Engineer: What is the starting design, and how does it sit on its target?

Analyst: It is a 73-residue minibinder against a cupin type-2 domain-containing protein, possibly a single domain of it. The structures and binding effects we discuss are all inferred by computation, not observed.

Engineer: These are the sequences.

Target: MTTETLENVEGRDIGSGVSIIRERTDVDGSGPRLHQHPYRETFVIIHGRARFTIGDSEREGGAGDVLVVPAEAPHKFAVIGPEVYEAVHIHESDHFITEWLE

Starting binder: QTEAEREAEEDAELARLLREVQAALRRLHRERGEPAPAGYVIKPDLSRAEKRTLVVVLRIALRIIEAARRALQ

Analyst: The binder lays two helices and their connecting loop across the target's strands. Helix 1 touches the target's I46, G64 and V66, the loop pairs backbones with the target's V66 and V68, and helix 2 covers the target's I20, T42, V88 and I90. Each candidate is compared with the parent sequence, the best design so far.

Engineer: The binder's loop residue L46 has no steady target contact. What happens to binding with L46->F?

Analyst: It is predicted to get far weaker. No reliable pose emerges, and the contacts don't explain why.

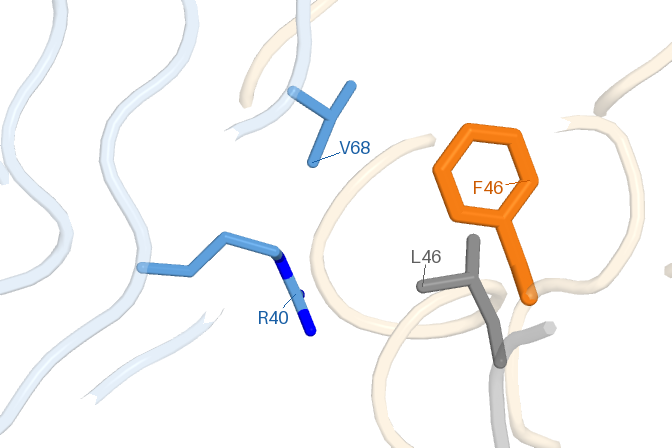
L46->F overlaid on the earlier pose near the target's R40 and V68, with the old side chain gray, the new one orange and target residues blue. Dashes in these pictures mark polar contacts in a single prediction; the discussion ignores those that don't recur across predictions.

Engineer: In helix 2, I64 rests on the target's I20, R22 and V88. If I64->W were built, would it beat the parent sequence?

Analyst: Probably not; it is predicted to fall far short, with no dependable placement. Tryptophan may be too bulky for that spot.

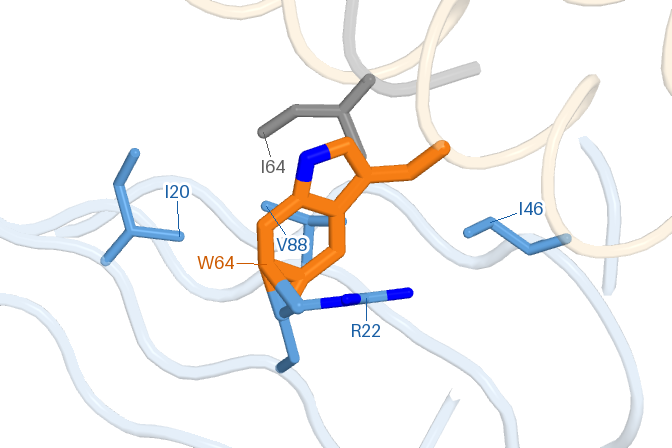
I64->W with the target's I20, R22, I46 and V88.

Engineer: K43, in the loop, lies against the target's V68. Does the binder bind better with K43->P?

Analyst: No, far worse in the prediction, and its position becomes uncertain. Proline restricts the backbone, which could disturb the neighboring strand pairing.

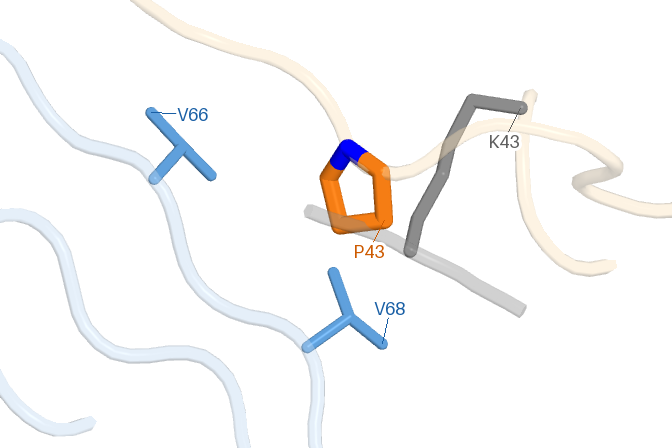
K43->P with the target's V66 and V68.

Engineer: L18 in helix 1 touches the target's V66. What if we go with L18->R?

Analyst: Predicted binding drops sharply, without a convincing pose. A charged group probably suits this nonpolar contact poorly.

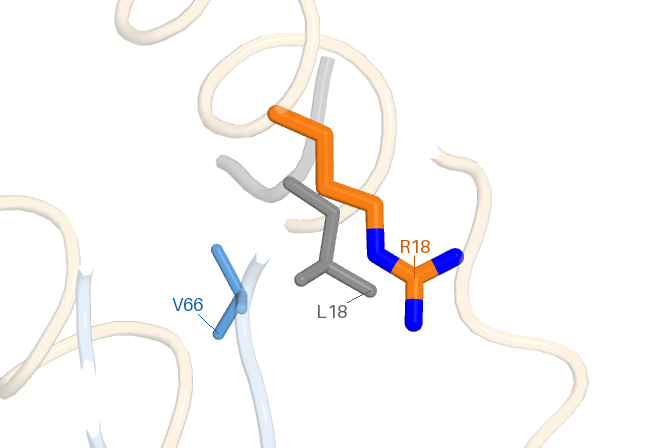
L18->R with the target's V66.

Engineer: V21, also in helix 1, only grazes the target's V44. Would V21->G outdo the parent sequence?

Analyst: It is expected to do far worse, and no trustworthy arrangement appears. Glycine may destabilize the helix or leave a cavity.

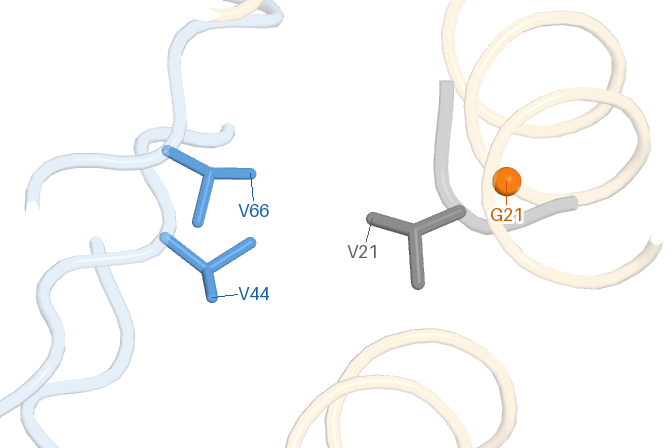
V21->G with the target's V44 and V66.

Engineer: E50 in helix 2 lies against the target's R40 in a salt bridge. Is binding better with E50->K?

Analyst: No, it is computed to be much worse, with no settled pose. Reversing the charge likely turns attraction into repulsion.

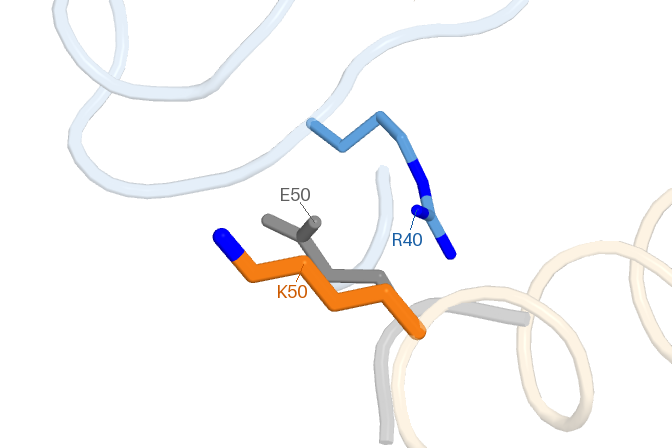
E50->K with the target's R40.

Engineer: Back to L18, against the target's V66. What does L18->Y do?

Analyst: Predicted binding gets weaker. Tyrosine still touches V66, and the binder's I42 gains contact with the target's D65, so the contacts don't explain the decline. Both replacements here suggest a preference for a smaller, nonpolar side chain.

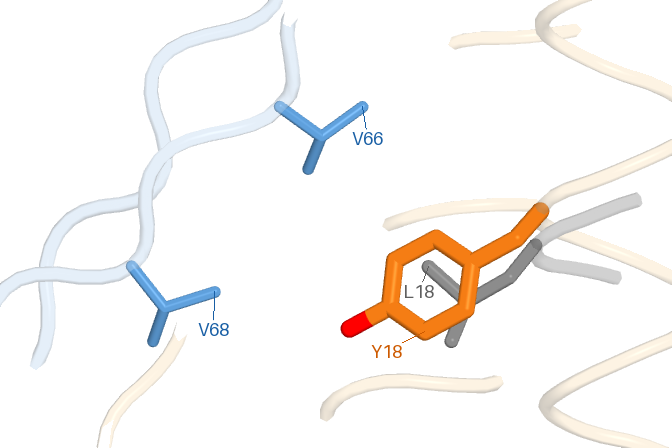
L18->Y with the target's V66 and V68.

Engineer: L54 in helix 2 sits on the target's V68. Would an L54->F candidate beat the parent sequence?

Analyst: Most likely yes, by a large predicted margin. The ring keeps V68 and reaches the target's T42, probably filling space that leucine leaves open. This becomes the parent sequence.

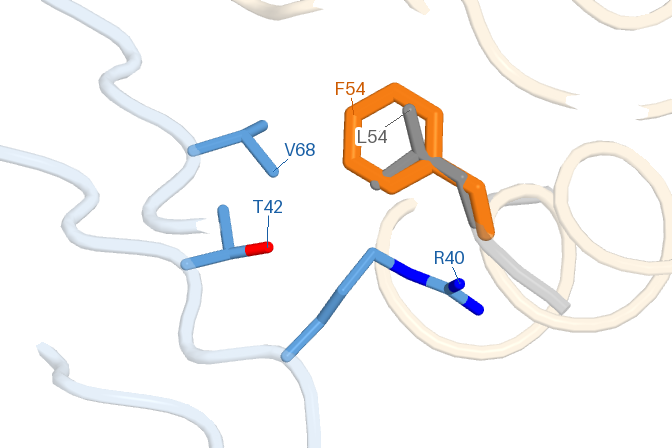
L54->F with the target's R40, T42 and V68.

Engineer: The loop's Y40 leans on the target's D65, and its backbone hydrogen-bonds to D65 and V66. Does Y40->V bind better?

Analyst: No, about the same in the prediction, so tyrosine stays. Valine loses the packing but keeps the backbone bonds, which seem to matter more. The binder's L46 and E50 also pick up contacts with the target's R40.

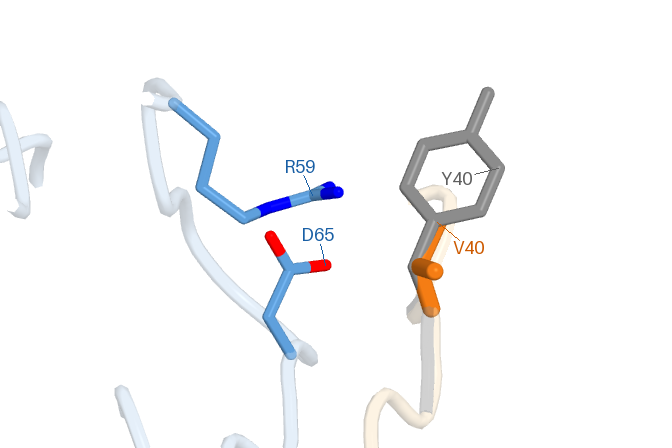
Y40->V with the target's R59 and D65.

Engineer: A68 in helix 2 makes no lasting target contact. What happens with A68->E?

Analyst: Predicted binding improves. Glutamate forms a salt bridge with the target's R22, apparently outweighing the like charge of the target's nearby E86. The parent sequence now carries L54->F + A68->E.

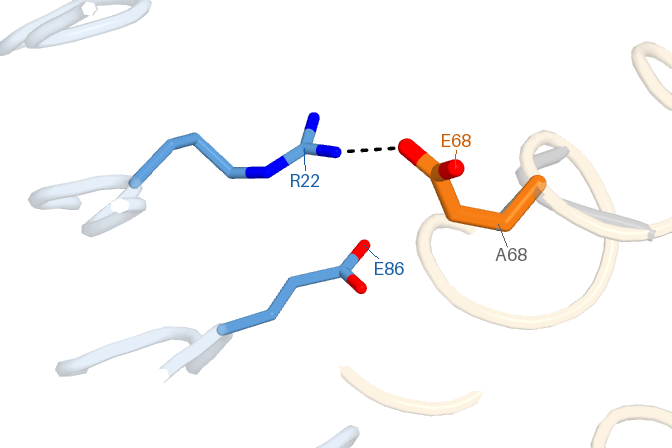
A68->E with the target's R22 and E86.

Engineer: T53 in helix 2 now hydrogen-bonds to the target's R40 and E92. If T53->R were built, would it come out ahead?

Analyst: Probably not; they are predicted to be even. Arginine gives up R40 but lies along E92 and bonds to its backbone, plausibly a fair trade. Threonine stays.

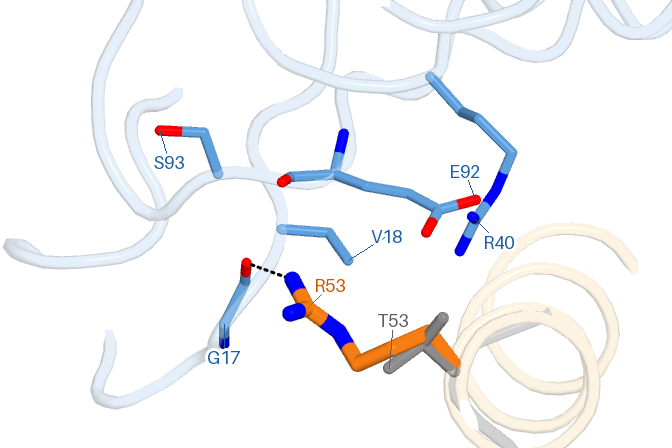
T53->R with the target's G17, V18, R40, E92 and S93.

Engineer: Y40 still packs against the target's D65 and bonds through its backbone to D65 and V66. Does Y40->V help this parent sequence?

Analyst: No, computed binding is about the same, and it isn't kept. The backbone bonds again survive while the packing goes. This time the binder's E34 also loses its hydrogen bond to the target's H47.

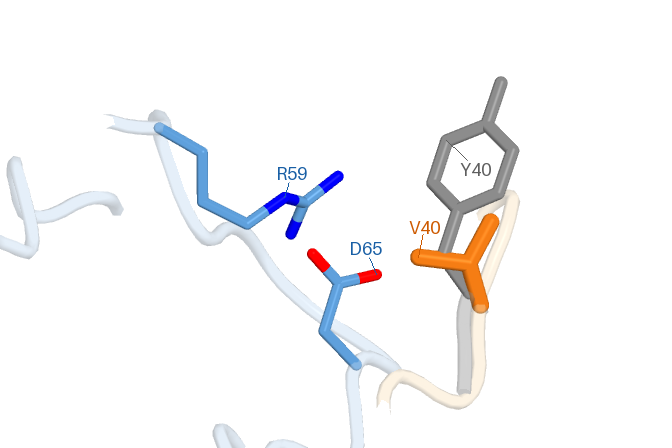
Y40->V with the target's R59 and D65.

Engineer: What happens if K43, on the target's V68, gets the replacement K43->L?

Analyst: Nothing really; predicted binding is roughly unchanged, so lysine stays. Leucine keeps V68, though the binder's I60 slips off the target's I20. The charge seems dispensable, which fits proline's problem being its backbone.

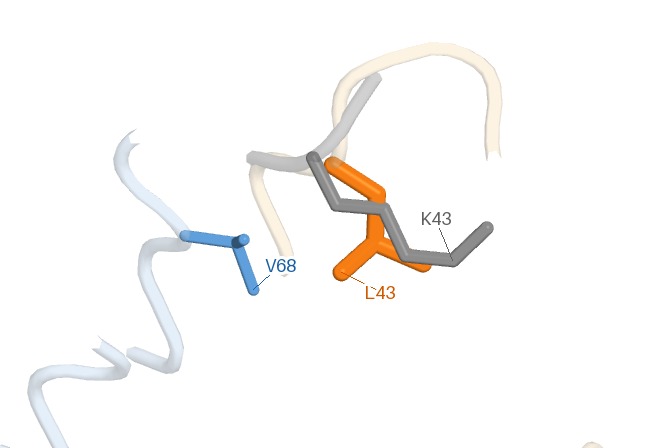
K43->L with the target's V68.

Engineer: The loop's I42 touches the target's R59 and L67 and pairs backbones with V66 and V68. Would I42->F beat the parent sequence?

Analyst: Probably not; the prediction has them level. Phenylalanine keeps those contacts, so the ring appears to fit without adding anything. Isoleucine stays.

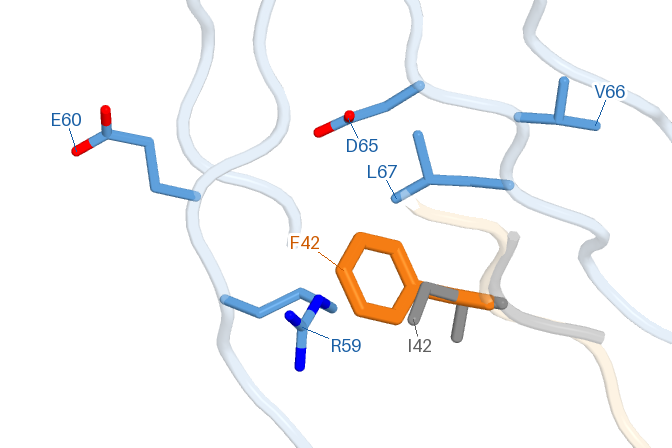
I42->F with the target's R59, E60, D65, V66 and L67.

Engineer: F54 covers the target's T42 and V68. Does the binder do better with F54->Y?

Analyst: No, it is predicted to bind far worse. Tyrosine keeps V68 but loses T42. Its hydroxyl may be hard to bury, shifting the ring.

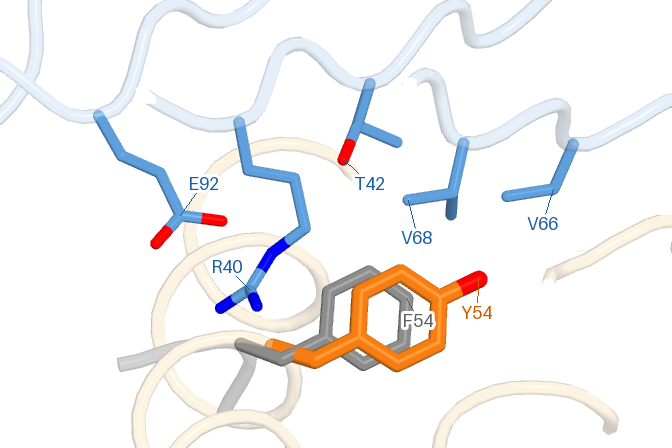
F54->Y with the target's R40, T42, V66, V68 and E92.

Engineer: I42 still meets the target's R59 and L67, with backbone bonds to V66 and V68. What about I42->L?

Analyst: Modelled binding gets weaker. Leucine keeps L67 and the pairing but loses R59, which the binder's Y40 now touches, and the binder's I60 leaves the target's I20. Isoleucine and phenylalanine both reach R59 and favor strands more than leucine does, and either feature could matter.

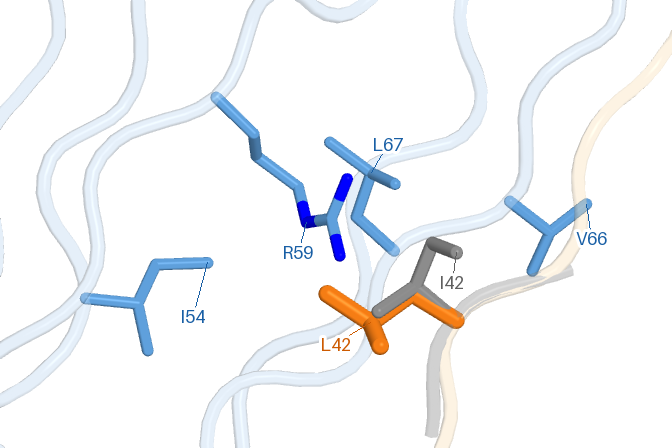
I42->L with the target's I54, R59, V66 and L67.

Engineer: R32 in helix 1 forms a salt bridge with the target's E86. Would R32->D surpass the parent sequence?

Analyst: Probably not; it is expected to fall far short. Aspartate makes no steady target contact, likely being too short and of the same charge as E86.

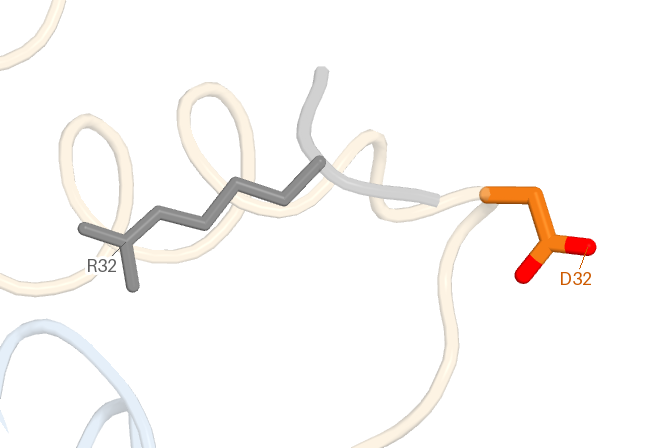
R32->D, with the earlier binder overlaid on the new pose and no target residue close enough to draw.

Engineer: Which design is best overall?

Analyst: The one carrying L54->F + A68->E. It is predicted to bind far better than the start, and its modelled interface is confident.

Final binder: QTEAEREAEEDAELARLLREVQAALRRLHRERGEPAPAGYVIKPDLSRAEKRTFVVVLRIALRIIEAERRALQ

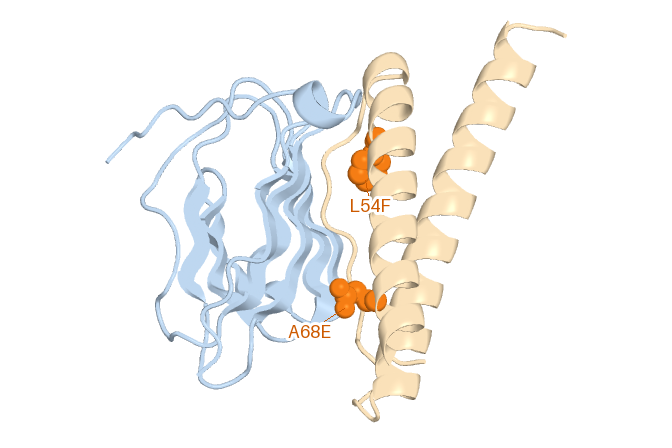
The final complex, with the target pale blue, the binder pale orange and side chains that differ from the start as orange spheres.

Engineer: What does this target want from a binder?

Analyst: The predictions favor a loop that pairs backbones with the target's V66 and V68, flanked by well-fitted nonpolar side chains. On the binder, that means phenylalanine at 54 over the target's T42 and V68, isoleucine at 64 against the target's I20 and V88, and isoleucine or phenylalanine at 42 reaching the target's R59 and L67. They also favor complementary charges, with the binder's E50, E68 and R32 facing the target's R40, R22 and E86, respectively. Binder positions 40, 43 and 53 tolerate some change.

They disfavor charge reversal at binder positions 32 and 50, proline at 43, glycine at 21, leucine at 42 and tyrosine at 54, as well as the bulkier replacements tried at 18, 46 and 64.